# Designing a minibinder for a bacterial peptide-binding protein

Our target is a peptide-binding protein from Thermodesulfobacteriota, or possibly one domain of it: MCLKESKMKTTDLKKMVKISVMAASIVAFSSVSSMAAEFVSVVKDGVNLRSGPATGNEVLFQLPAGYPLKVLARKGKWLKVSDFENDKGWIFNALVSKTPYVIVKVKECNARKGPGTNYPKVGSLAREVILKKVSRKGAWIKISHPKLTGWVHSKLVWP

We start from this 66-residue minibinder: MKVLKPKGPIIRFIEINGKKSPLFSPYAPPDSSDNDPKILVYRLGDKEITEEEYEALRAEWKRQKQ

This is the structural model for those sequences.
């Protein structure tokens, strides 16, 4: 005699588990595959970041060479950008490049001889020091500055 | 071991009594030693200010931009 009740319950449980796993997989897969950010850097000292996408708009702040920015939008030859403190403005696109830079966002950032806390320190970097990004190995970024080459933890710099 | 400090300040234009003034982010003076972590200059226009004054003005600048 077939146990009709137990067979149907087992099949129903497998269906419910499949549906839950598929729904979770779809959400996780979609979240991972859809995120990309564009970063630029300021090409020279004294570049203006403005309240709007024209030279007639108010200058909100001036930026030093290498200052990294996140691109939020475009209007003609103007980029809407944000910085490491989430301050926003508009910048003329000829005044930025794709050269990758990072900015120190903490009071003190150790620069190390290699990519890990087991490597000796070679320097200390203050907040707002700007560094060319050379390469990345895991959570560590190799940086270059005229006075120092070394490795910093990615959590201590932006982006 | 080297100590690096910012040399190219961010300049924020803050409104005080209807007048825009340049607020300079902290920077190392040109004559400072690379190994002297205590020398940063805080400036509003031509006036040197304290760290506490700078932090207050920086917060006010951010409020003005909201």
């Amino acid at each position: 005699m077939c146990l009709k009740e137990s067979k149907m319950k087992t099949t129903d449980l497998k269906k419910m588990v499949k549906i839950s796993v598929m729904a979770a997989s779809i959400v996780a897969f979609s979240s991972v595959s859809s995120m990309a950010a564009e970063f630029v850097s300021v090409v020279k000292d004294g570049v203006n970041l403005r309240s709007g996408p024209a030279t007639g708009n108010e200058v909100l702040f001036q930026l030093p060479a290498g200052y990294p920015l996140k691109v939020l939008a475009r209007k003609g030859k103007w980029l809407k950008v944000s910085d490491f403190e989430n301050d926003k403005g508009w910048i003329f696109n000829a005044l930025v490049s794709k050269t990758p830079y990072v900015i120190v966002k903490v009071k003190e950032c150790n620069a190390r001889k290699g990519p890990g806390t087991n490597y000796p320190k070679v320097g200390s970097l203050a907040r707002e020091v700007i560094l060319k990004k050379v390469s990345r190995k895991g959570a560590w970024i190799k940086i270059s500055h005229p006075k120092l080459t070394g490795w910093v933890h990615s959590k201590l710099v932006w982006p | 071991m080297k100590v690096l400090k910012p040399k190219g300040p961010i300049i924020r234009f803050i409104e005080i009594n209807g007048k825009k003034s340049p607020l300079f982010s902290p920077y190392a003076p040109p004559d400072s030693s690379d190994n002297d972590p205590k020398i940063l200059v805080y400036r509003l226009g031509d006036k040197e200010i304290t760290e506490e004054e700078y932090e207050a003005l920086r917060a006010e600048w951010k409020r003005q931009k909201q």

The site has two main parts. The binder's N-terminal loop runs along target residues K121 to V129, near H145, K147 and L148. Its first strand pairs with the target strand at L60 to Q62, while its helix meets L60, F61 and the acidic E85 and D87.

Every structure and outcome here comes from prediction, so treat the effects on binding as plausible estimates that nobody has measured. We compare each variant with the incumbent, the best design so far.

## 1. K20L+K62H

Our first variant, K20L+K62H, ranks far lower than the start. In the starting design, binder K20 forms a salt bridge with target E58, while binder K62 pairs with D87 and hydrogen-bonds to the backbone of E85. The variant has no reliable bound arrangement. Losing positive charge beside these acids is a plausible cause, but we cannot separate the mutations.

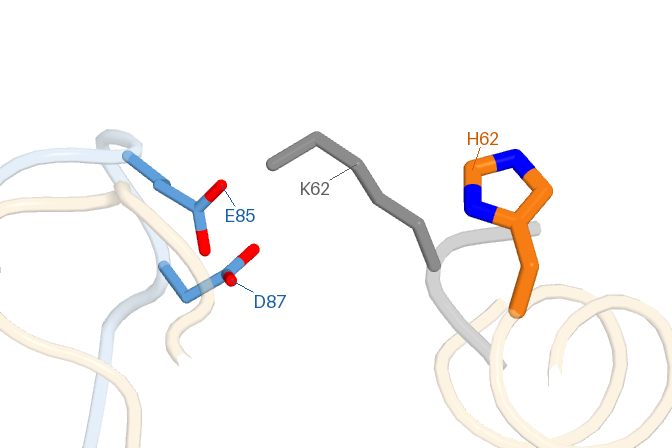
K62H overlaid on the earlier design's pose near target E85 and D87, with the old side chain gray, the new one orange and target residues blue. Only one of the repeated predictions is pictured each time, with dashes for its possible hydrogen bonds; the text goes by what most predictions agree on, which may be fewer bonds.

## 2. G8K

With G8K, predicted binding is improved. The binder's loop glycine only grazed target P64, whereas lysine lies against target D45 and forms a salt bridge with it. Elsewhere, binder K2 loses its backbone hydrogen bond to V122, and binder L4 its contact with V129. Reaching D45 may outweigh those losses. G8K becomes the incumbent.

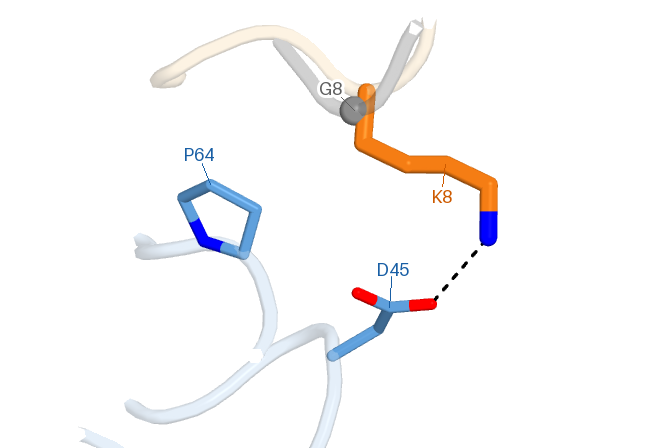
G8K beside target D45 and P64.

## 3. K2L+R58K

K2L+R58K is predicted to strengthen binding. At binder position 2, leucine keeps the backbone hydrogen bond to target S124, gives up a hydrogen bond to the K147 backbone, and rests against K147 and L148. In the binder's helix, K58 keeps the salt bridge to E85, loses the one to D87, and sits near the like-charged R127.

Meanwhile, binder W61 gains contact with target L60, including a hydrogen bond to its backbone, and binder F13 loses contact with Q62. We cannot credit either mutation alone, and both join G8K in the incumbent.

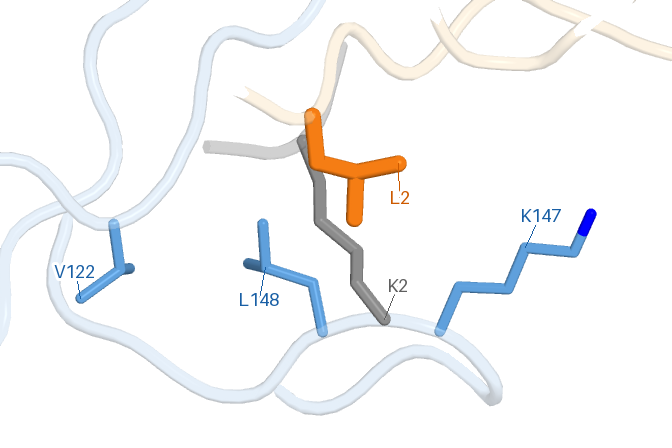
K2L near target V122, K147 and L148.

## 4. K5E

K5E leaves predicted binding unchanged. The binder's loop lysine only brushes target A126 and V129, and glutamate settles against A126. Neither forms a salt bridge, which may be why reversing the charge matters so little. We keep K5.

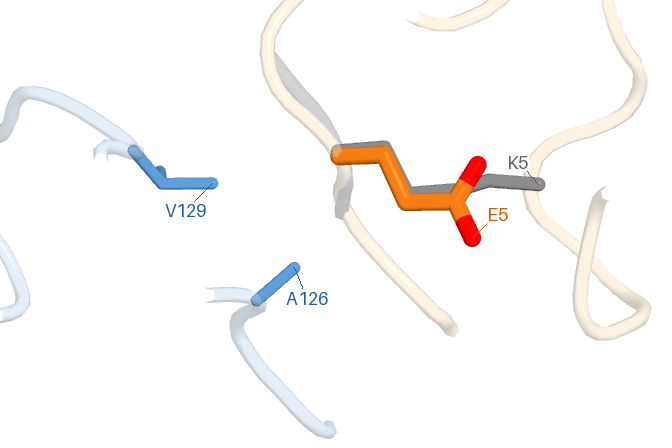
K5E beside target A126 and V129.

## 5. L2F

For L2F, the predicted effect is neutral. Phenylalanine makes the same backbone hydrogen bond to target S124 and the same contacts with K147 and L148, while binder D34 stops resting against K147. The larger ring seems to fit without adding anything, so leucine stays.

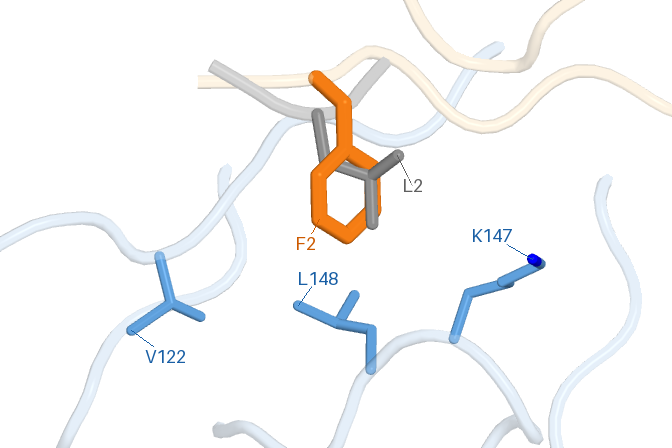
L2F near target V122, K147 and L148.

## 6. F13Y

F13Y ranks about level with the incumbent. Either ring on the binder's first strand lies against target V59 and F61, with the backbone hydrogen-bonded to L60. Binder I11 gains contact with Q62, but the added hydroxyl finds no evident partner. We keep F13.

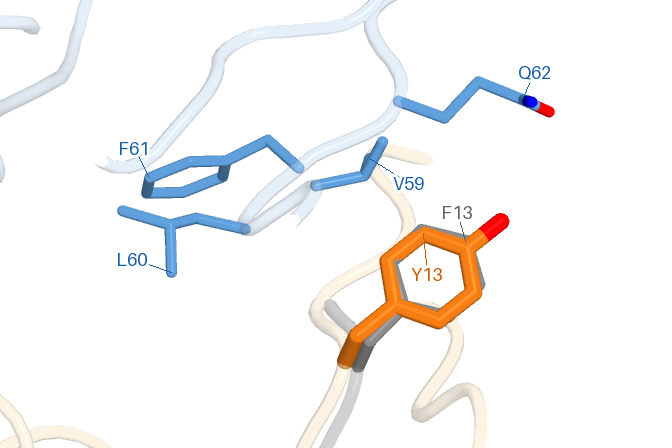
F13Y among target V59, L60, F61 and Q62.

## 7. I11V

Predicted binding is also unchanged by I11V. This binder strand residue holds target Q62 through a backbone hydrogen bond, which valine, another good strand former, preserves. Binder L4 picks up contact with L148, and F13 with Q62, to no clear benefit. Isoleucine stays.

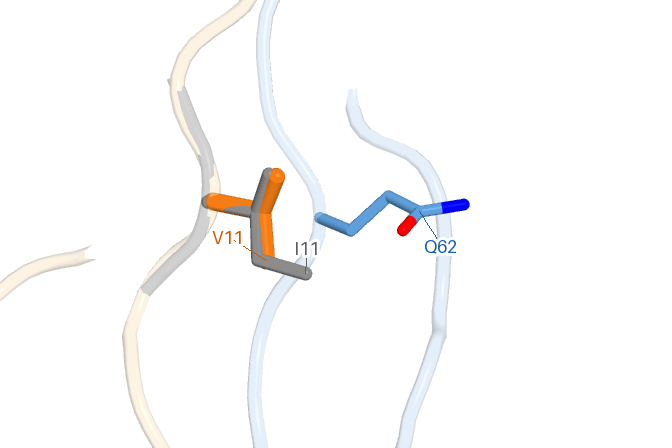
I11V beside target Q62.

## 8. K8Q

K8Q is predicted neither to strengthen nor to weaken binding. Glutamine gives up the salt bridge but still lies against target D45, and binder L4 gains contact with L148. So the earlier gain over glycine may owe more to a side chain reaching D45, or to a less flexible loop, than to charge. The incumbent retains K8.

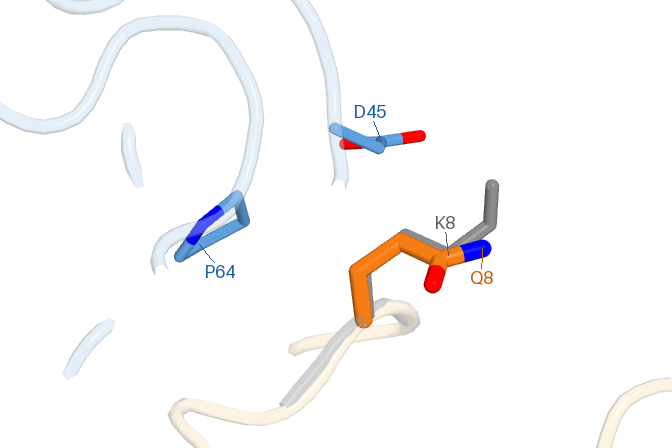
K8Q beside target D45 and P64.

## 9. L2I

With L2I, the ranking stays about the same. Isoleucine keeps the backbone hydrogen bond to target S124 but loses leucine's contacts with K147 and L148, while binder L4 gains V129 and L148. Either L4 compensates, or the side-chain contacts at position 2 count for little. We stay with leucine.

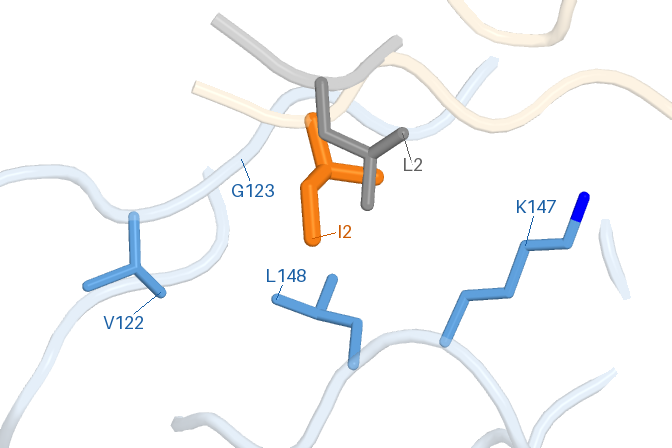
L2I near target V122, G123, K147 and L148.

## 10. R43K

R43K has essentially no predicted effect. Neither residue makes lasting contact with the target from the binder's third strand, and the charge is conserved. Binder F13 regains contact with Q62, but the incumbent stands.

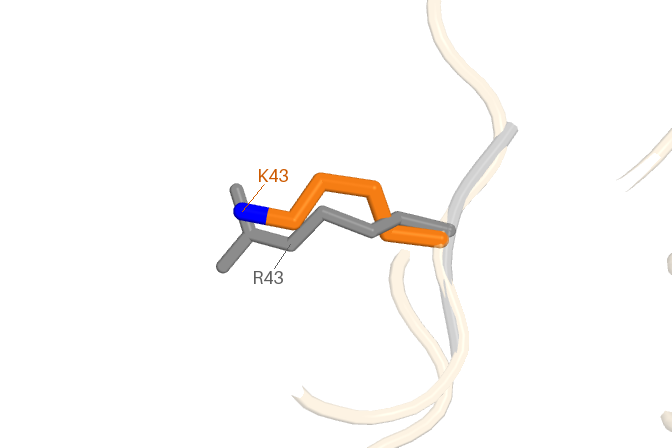
R43K, with no target residue close enough to be drawn.

## 11. W61M

W61M is predicted to weaken binding. From the binder's helix, tryptophan covers target L60, F61 and D87 and hydrogen-bonds to the L60 backbone. Methionine only skims D87. It lacks both the broad ring and the NH donor, which probably explains the loss, and new contacts from binder L4 to L148 and F13 to Q62 do not make up for it. We keep W61.

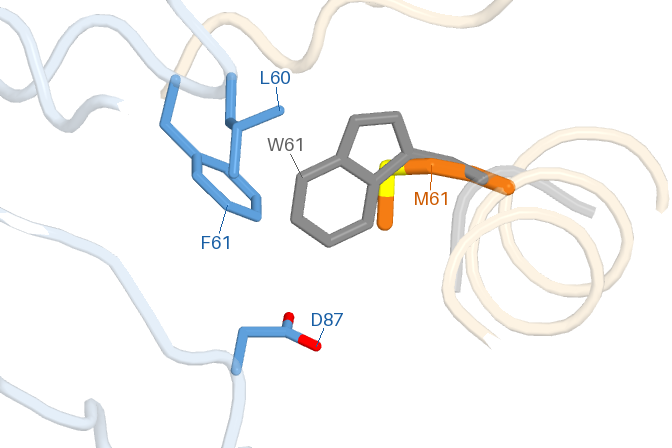
W61M near target L60, F61 and D87.

## 12. L4K+K65R

The predicted effect of L4K+K65R is strongly negative. In the incumbent, binder L4 nestles against target L125, H145 and K147, with backbone hydrogen bonds to S124 and A126. Binder K65 leans on L60 from the helix. The variant cannot be placed on the target with confidence. Charging the leucine's position looks the harsher change, but this pair alone cannot show that, and neither mutation is kept.

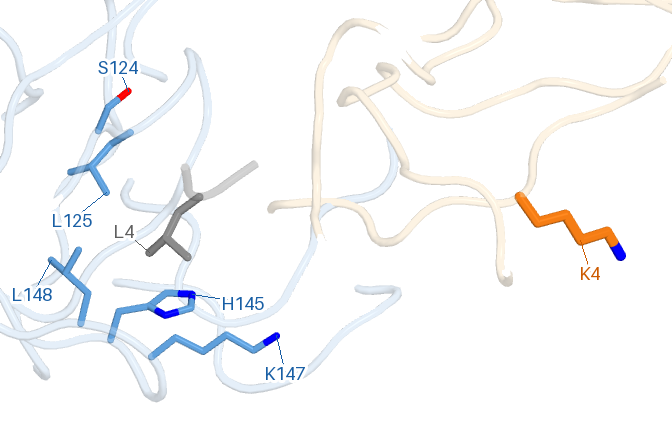
L4K overlaid on the earlier design's pose, among target S124, L125, H145, K147 and L148.

## 13. R12Q

With R12Q, predicted binding is sharply reduced. Arginine reaches from the binder's first strand to form a salt bridge with target E85. Glutamine is shorter and neutral, and no dependable complex emerges. This charge pair appears to matter much more than the one at binder position 8. Arginine stays.

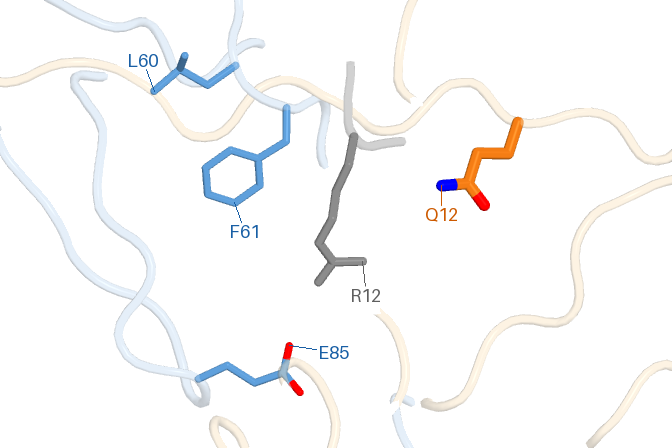
R12Q overlaid on the earlier design's pose, near target L60, F61 and E85.

## 14. Y54K+W61M

Y54K+W61M ranks far below the incumbent, and its binding mode is uncertain. We again lose the tryptophan that covers target L60, F61 and D87, but the drop is larger than for W61M alone. Binder Y54 has no persistent target contact, so the contacts do not explain the difference. Perhaps it helps hold the binder's helix in place. Neither mutation goes forward.

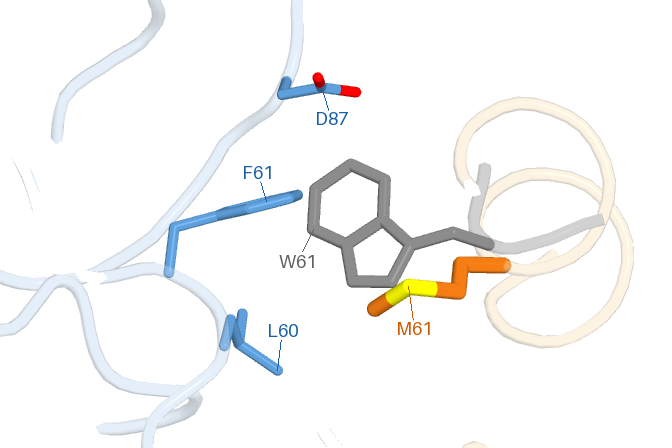
W61M with target L60, F61 and D87.

## 15. K5N

K5N leaves predicted binding where it was. Asparagine, like lysine, only grazes target A126 and V129. Positive, negative and neutral side chains have now all fared alike at this binder position, suggesting that it contributes little. The incumbent holds.

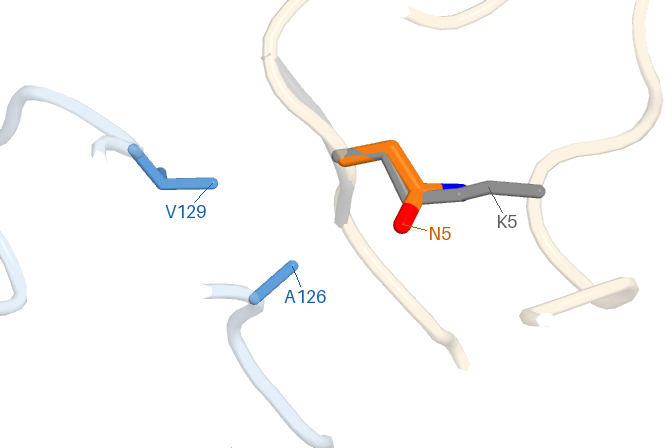
K5N beside target A126 and V129.

## 16. L4K

L4K alone is predicted to weaken binding severely, leaving no trustworthy placement on the target. This mutation is therefore enough to account for the drop with L4K+K65R, and the effect of K65R stays unknown. Lysine probably suits this spot poorly because it brings a charge against target L125 and H145, close to the positive K147. We keep leucine.

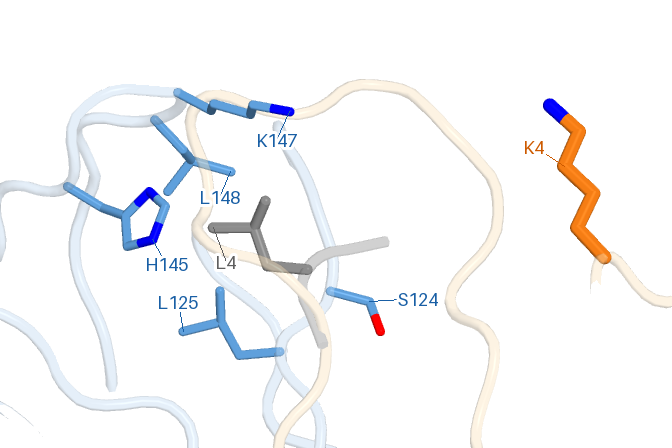
L4K overlaid on the earlier design's pose, with target S124, L125, H145, K147 and L148.

## What this target wants from a binder

The best design overall is the one from variant 3, carrying K2L+G8K+R58K: MLVLKPKKPIIRFIEINGKKSPLFSPYAPPDSSDNDPKILVYRLGDKEITEEEYEALKAEWKRQKQ

It ranks far higher than the start, and its interface is predicted with confidence.

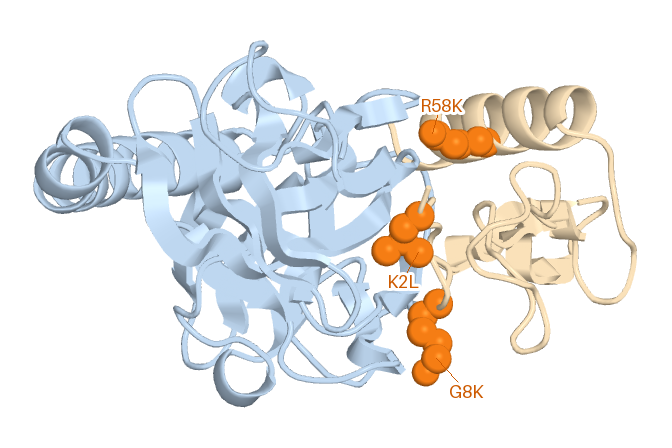
The final complex, with the target pale blue, the binder pale orange and the side chains that differ from the start as orange spheres.

The predictions favor a binder that pairs its backbone with two target strands, at S124 and A126 and at L60 and Q62. Three binder side chains stand out: a hydrophobic leucine at position 4 against target L125 and H145, a positive arginine at 12 facing E85, and a broad tryptophan at 61 over L60 and F61. Lysines at binder positions 20 and 62, facing target E58, E85 and D87, also look worth keeping, though they were only changed together.

There is more freedom elsewhere on the binder. Position 8 favors a side chain that reaches target D45, whether lysine or glutamine. Position 2 accepts leucine, isoleucine or phenylalanine, 11 takes isoleucine or valine, and 13 takes phenylalanine or tyrosine. Positions 5 and 43 tolerate the changes tried.

For predicted binding, the things to avoid are lysine at position 4, loss of the charge at 12, and a slimmer side chain in place of W61, especially together with Y54K.